Mutating a minibinder against an IS200-like transposase

The target was the Transposase IS200 like protein from Verrucomicrobiota.

Target sequence: MHLPHLTPFSRHPLLFITCCTAGRKPLLASANAHALLESIWRKSAAIDGWYVGYYLLMPDHVHFFARPAHTAKLLSAWIKSWKSISSRRLMADGLTIAPVWQADYFDHFIRTSSSYREKCEYVKNNPVRKNLSLDSAGWPYQGTLHELKFENAG

Starting binder sequence: MLTDEEVRRELRRFLRSYLERLLDSEAAQEIYAELRRRVKSRYSEEEQRLFQAFFLEFLESYWKEHE

Backbone model:
């Protein structure tokens, strides 16, 4: 069997990741949750080797796209770390109690630019489908931290 | 602690029977999940990180070869 040549600048696939709150508690659709998760994820590339792209917070779960660098931390370790940090910061309000997050997560490879666009549209429309917003652009709890592009631009 | 080359060798052995299936992204996800289960029980977190890095690099390169 032959594996392709690996280089120090090898690209890695884009992942679509979903994490849910413990007991599906509606903890995330707020300016506070948005700001703290954004600030944590903004540092993930430098600290953990994980580049977070588009993300969207629903009341009881978050969707985001990410791509690892070659030196990235183990995916499960990175997710556990930001869940731990965000839990402590959410509980600082004195009202939120542990556990904040389910321990598991779902991850899914995105191979093509067309599949990426389809998944992004699915995520953007979540608040509309759940009758939380009249349109996707009006949902405030979303953003993009890094532009995650495919090499062959689709 | 395995060396990089030992991790690559173990990864090649694991991947041998999966190559055609890896061209389907849903199947690739299942194979990645299986790799993660196997390495979690047998290797240190740093070794698991190496399996992750080399698998993901291989997968992206393999997909590009078969575009």

All structures and binding effects described here were computed, and none was measured.

Step 1 made Y32->V in the binder's third helix. This variant was predicted to be a far weaker binder than the starting design, which remained the current lead. Valine still lay against target F109, as tyrosine had, but binder A28 lost its contact with that ring. The small, branched side chain probably covered F109 less well than an aromatic one.

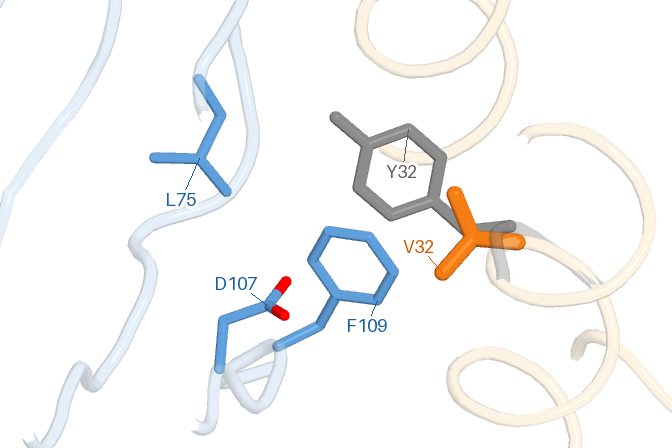
Y32->V near target L75, D107 and F109, with the old side chain in gray, the new one in orange and target residues in blue. The close-ups each come from a single predicted structure, whose polar contacts are dashed; a bond that most other predictions lack is treated as absent in the text.

Step 2 paired E60->I with K64->R in the fourth helix. Their computed effect was to weaken binding. Isoleucine kept the glutamate's packing against target R11, H12 and P13. Binder K64 had formed a salt bridge with target E151, whereas arginine only grazed S10, E151 and N152. Losing that bridge may have mattered, though the mutations were not tested separately.

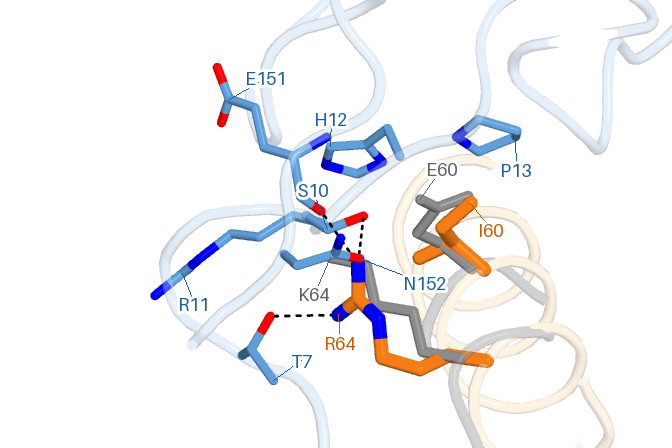
E60->I and K64->R near target S10, R11, H12, P13, E151 and N152.

In step 3, the binder bearing F55->V was predicted to stick to the target far worse than the current lead. Binder F55, on the fourth helix, had rested against target F109, and the valine variant could not be placed reliably on the target. The larger ring appeared to be an important part of the hydrophobic surface around F109.

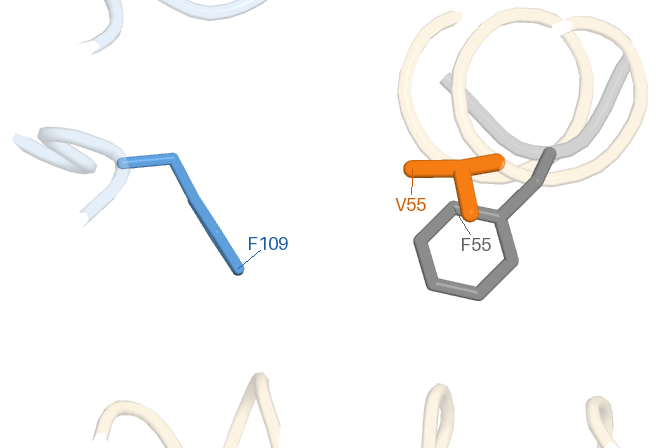
F55->V beside target F109.

Step 4 tried S25->L in the third helix, and the variant was modelled as a much weaker binder than the current lead. Serine had only brushed target F109 and R111, and with leucine no dependable binding arrangement emerged. There may have been too little room here for a bulky side chain.

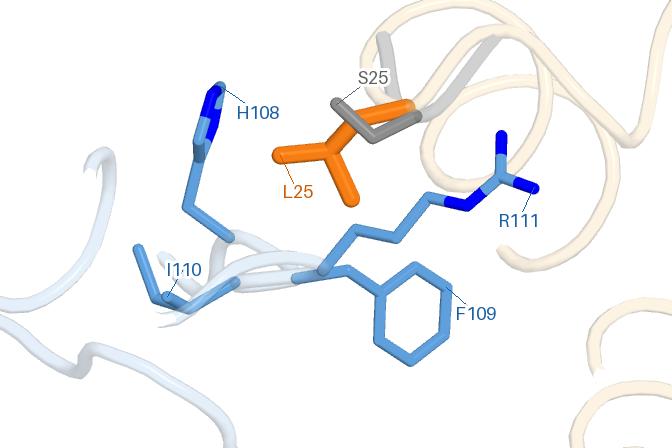
S25->L, overlaid on the earlier design's pose, near target H108, F109, I110 and R111.

Step 5 introduced L56->F in the fourth helix, and its predicted effect was to strengthen binding. Leucine had touched target H12, P13 and F109. Phenylalanine gave up H12, kept P13 and F109, and reached W50 and P68. A flat ring plausibly suited this patch of aromatic residues and prolines, enough to outweigh a lost contact between binder A28 and target F109. The variant became the current lead.

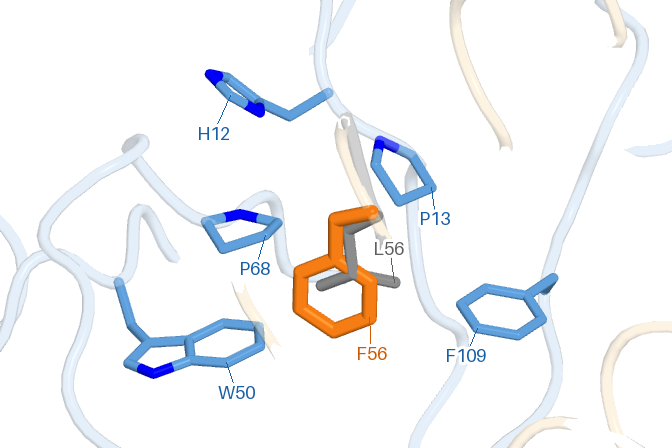
L56->F among target H12, P13, W50, P68 and F109.

Step 6 combined Q29->R in the third helix with E45->M and F56->Y in the fourth. The binder bearing them was expected to hold the target far less well than the current lead. Binder Q29 had hydrogen bonded to the backbone of target D107 and F109 and to the D107 side chain; of these bonds, arginine kept only that to the D107 backbone. Methionine settled against target L74, tyrosine added target H12 to the phenylalanine's contacts, and binder S25 gained a bond to the F109 backbone. The lost bonds or a hydroxyl in a nonpolar patch could each have been costly.

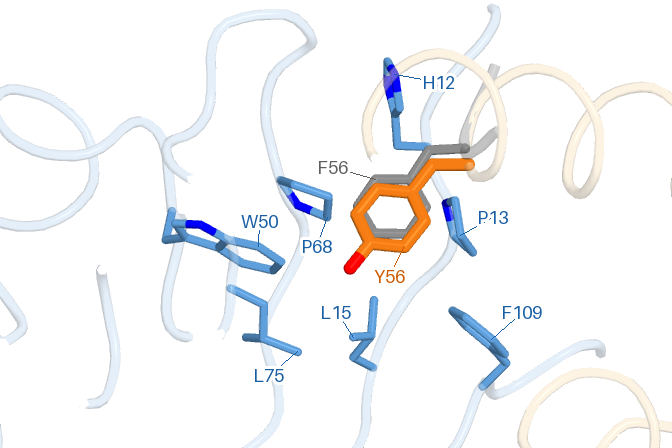
F56->Y among target H12, P13, W50, P68 and F109.

Step 7 made E26->T in the third helix and R49->F in the fourth. The variant was a far weaker predicted binder than the current lead. Binder E26 had just reached target H108, while R49 had lain along target A72 and K73. The new complex was too uncertain to interpret. A rigid ring might have suited that target loop less well than flexible, polar arginine, but its effect was not isolated.

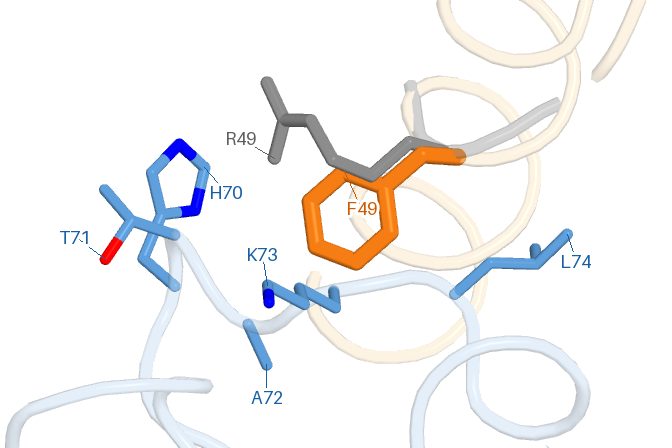
R49->F, overlaid on the earlier design's pose, beside target residues H70 to L74.

Step 8 brought R8->W into the first helix and L59->F into the fourth. Together they sharply weakened modelled binding. Binder R8 had contacted target L6, and binder L59 had sat against target F109. The variant had no trustworthy position on the target, so crowding by either new ring remained a guess.

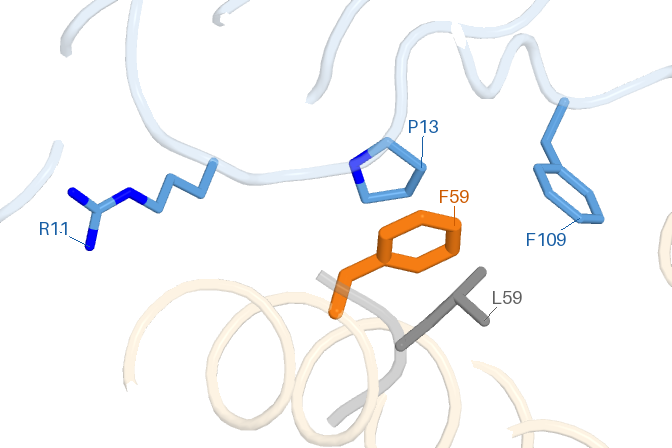
L59->F near target R11, P13 and F109.

In step 9, the binder bearing E57->M in the fourth helix was predicted to stick about as well as the current lead. A hydrogen bond to target H70 gave way to packing against target H12, and binder F54 also lost contact with H70. Gains and losses seemed to cancel, and the mutation was not kept.

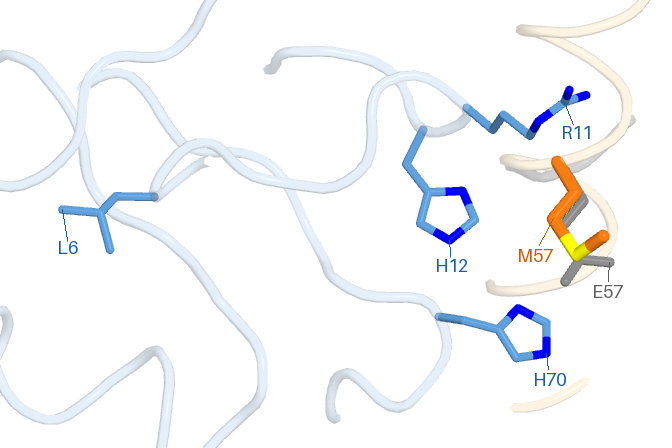
E57->M near target L6, R11, H12 and H70.

Step 10 tested F56->M, and this variant was computed to be a weaker binder than the current lead. Methionine retained target P13 and F109 but traded W50 and P68 for H12 and L15, much like the original leucine. This supported the idea that reaching W50 and P68 gave phenylalanine its advantage.

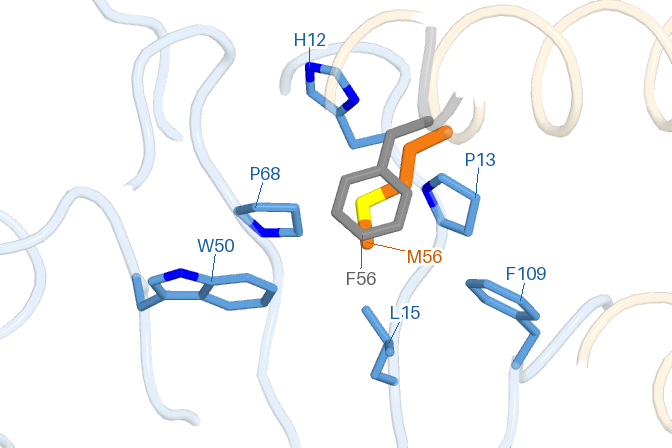
F56->M among target H12, P13, L15, W50, P68 and F109.

Step 11 made Q48->S in the fourth helix, and the effect was a large drop in predicted binding. Glutamine had leaned on target L74, and the serine variant could not be positioned with confidence. Serine was probably too short to reach the leucine, since even a polar side chain can supply useful packing through its carbon atoms.

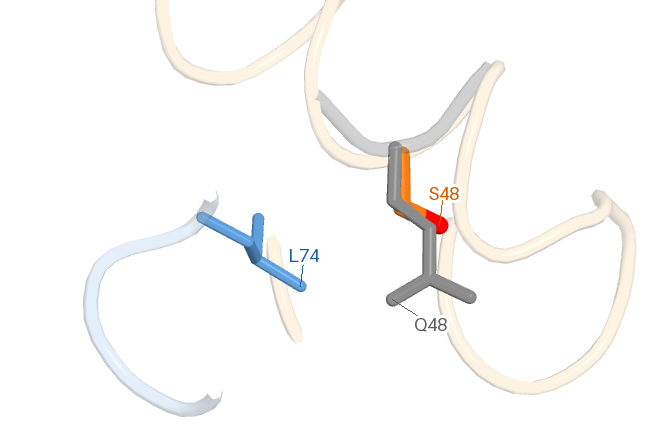
Q48->S, overlaid on the earlier design's pose, beside target L74.

Step 12 combined Q29->S, F56->V and E57->Y. The binder carrying them was expected to hold on about as well as the current lead, and did not replace it. Serine let go of target D107 but kept the H108 contact and the hydrogen bond to the F109 backbone. Valine touched target H12, P13 and F109 without reaching W50 or P68, while tyrosine left target H70 for P4, H5, L6 and S10. Binder R8 gained target L3 and H5, binder R36 lost its bond to target Y105, and binder F54 lost H70. The other changes may have compensated for the smaller residue at position 56.

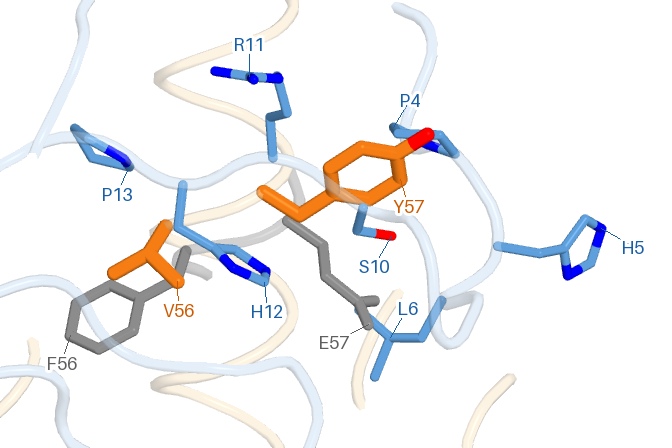
F56->V and E57->Y near target P4, H5, L6, S10, H12 and P13.

Step 13 paired Q29->S with A53->L in the fourth helix. The variant was predicted to be a stronger binder than the current lead. Serine again kept target H108 and the F109 backbone bond while releasing D107. Leucine packed against target H70, which alanine had scarcely reached. Binder F58 gained target M1, while binder R36 and F54 again lost target Y105 and H70, respectively. Better coverage of the histidine ring was a plausible benefit, though neither mutation was tested alone. Both were carried forward.

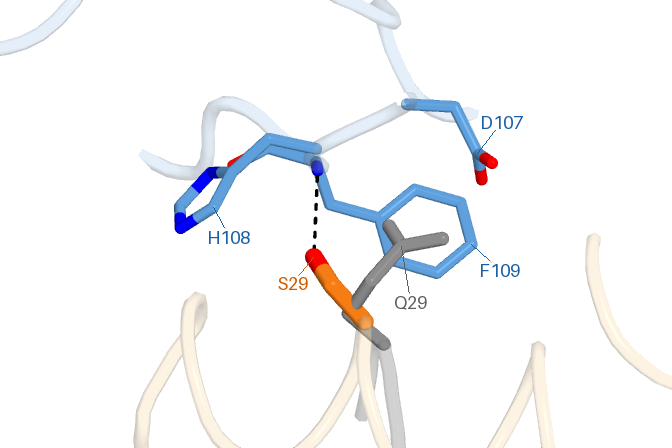
Q29->S beside target D107, H108 and F109.

Step 14 tried F58->Y in the fourth helix, which left computed binding about as it was. Phenylalanine had touched target M1 and L3, whereas tyrosine made no lasting contact, and binder S61 lost target P4. These contacts near the target's N-terminus apparently contributed little. The current lead was unchanged.

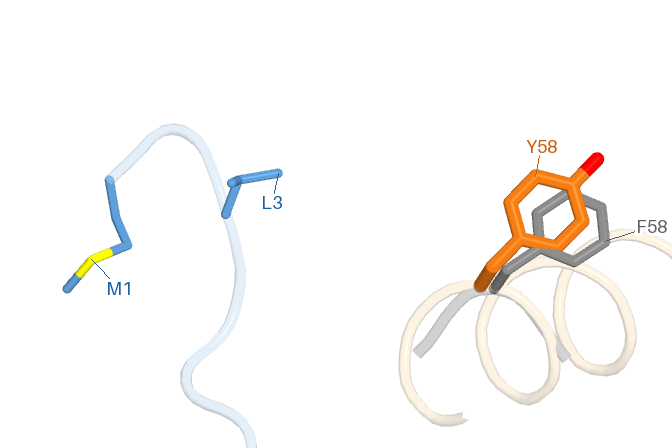
F58->Y near target M1 and L3.

Step 15 put L11->W in the first helix and F58->R and K64->Y in the fourth. This binder was predicted to stick far worse than the current lead. Binder L11 had skimmed target L3, F58 had covered target M1 and L3, and K64 had sat near the like charge of target R11. Although tyrosine removed that lysine's charge, no reliable complex emerged, and the contacts did not reveal which mutation was responsible.

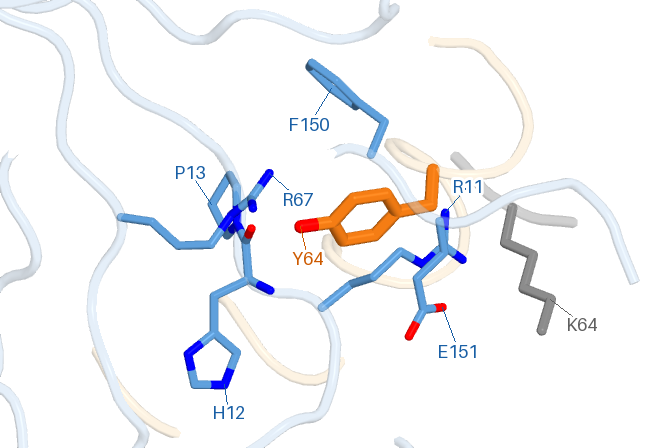
K64->Y, overlaid on the earlier design's pose, near target R11, H12, P13 and E151.

Step 16 joined R36->K in the third helix with E57->H and E60->M in the fourth. The variant was modelled as a stronger binder than the current lead and took its place. Lysine preserved the salt bridge to target D107 and added a hydrogen bond to Y105. Position 57 shifted from target L6 to R11 and H12. Methionine gave up a salt bridge to target R11 but kept the packing on R11, H12 and P13 and added S10. Binder F58 lost target M1. Broader packing and the new hydrogen bond may have outweighed the losses, but no single mutation could be credited.

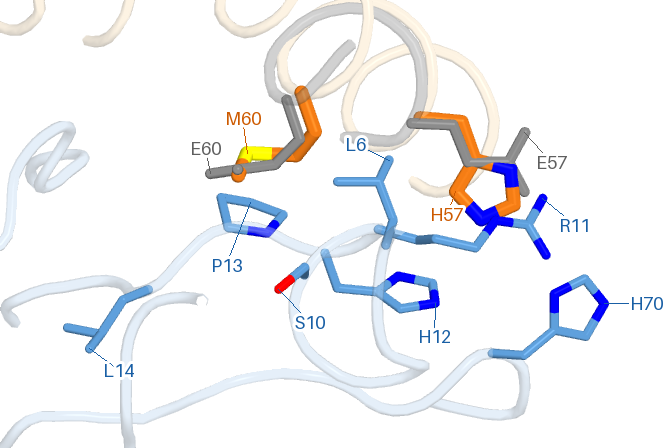
E60->M and E57->H near target L6, S10, R11, H12 and P13.

Step 17 made R49->E, L59->R and W63->F, all in the fourth helix. Their predicted effect was to weaken binding greatly. Binder R49 had hydrogen bonded to the backbone of target H70 and A72, L59 had pressed against target F109, and W63 had spanned target F109, I110 and R111. The variant's placement was uncertain, and each mutation was suspect: glutamate cannot donate arginine's hydrogen bonds, arginine would bring charge to a hydrophobic contact, and phenylalanine offers less surface than tryptophan.

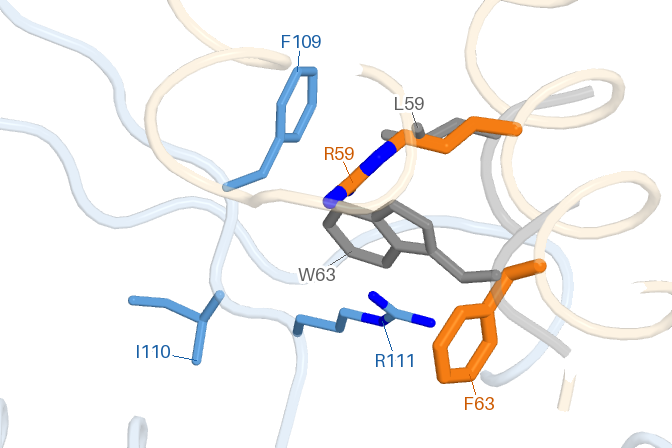
W63->F and L59->R, overlaid on the earlier design's pose, beside target F109, I110 and R111.

Step 18 placed L23->Q, A28->I and H66->W in the second, third and fourth helices, respectively. The binder bearing them was expected to attach far less well than the current lead. Position 23 kept its backbone hydrogen bond to target R111. Isoleucine packed against target F109 and R111, where alanine had only grazed F109, and tryptophan found no stable partner in place of histidine's faint contact with R111. Binder S29 gained a bond to target H108, but binder K36, H57 and W63 lost target Y105, R11 and I110, respectively. Added bulk near F109 might have displaced the binder, though the cause was not isolated.

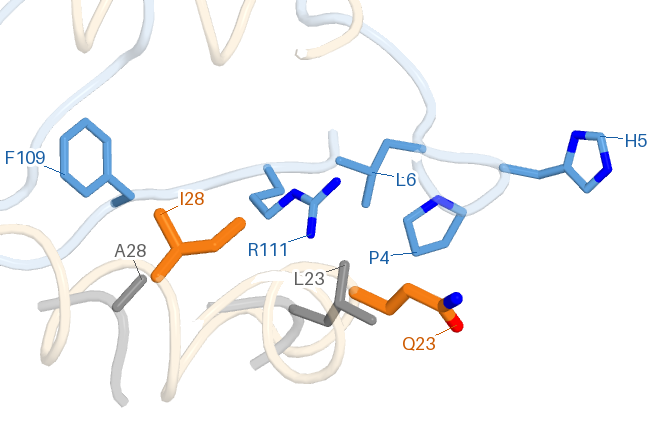
L23->Q and A28->I with target P4, H5, L6, F109 and R111.

The best design overall came from step 16. It carried Q29->S, R36->K, A53->L, L56->F, E57->H and E60->M, and was predicted to bind far better than the starting design, with a confidently modelled interface.

Final binder sequence: MLTDEEVRRELRRFLRSYLERLLDSEAASEIYAELKRRVKSRYSEEEQRLFQLFFFHFLMSYWKEHE

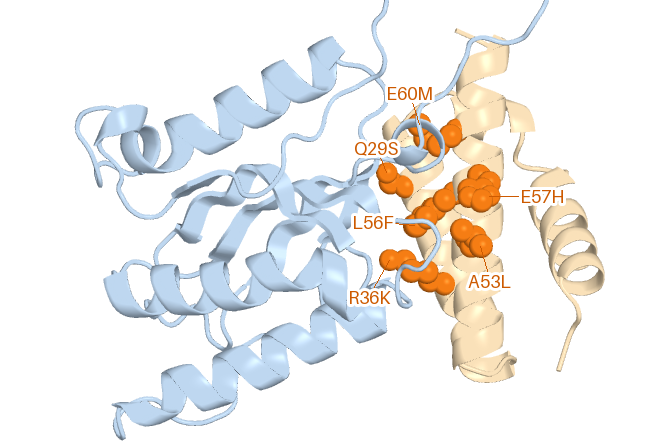
The whole final complex, with the target in pale blue, the binder in pale orange and side chains that differ from the start as orange spheres.

The predictions favored a binder that surrounded target F109 with aromatic and hydrophobic side chains: Y32, F55, F56, L59 and W63. Single mutations gave the clearest support to rings at binder positions 32, 55 and 56, the last also reaching target W50 and P68. Along target H70 to L75, the favored design used long polar side chains, Q48 for packing and R49 and Q52 for hydrogen bonds to the backbone, with L53 against H70. It also set binder H57 and M60 against the target stretch from S10 to P13, a positive K36 against target D107 and Y105, and a small polar S29 against the F109 backbone. The residues at 29, 36, 53, 57 and 60 were supported only in combination.

The predictions argued against shrinking binder positions 32, 48 or 55, and against putting a bulky residue at 25. More tentatively, because other mutations came with them, they disfavored bulk at 28, arginine at 29, and replacing R49, L59 or W63.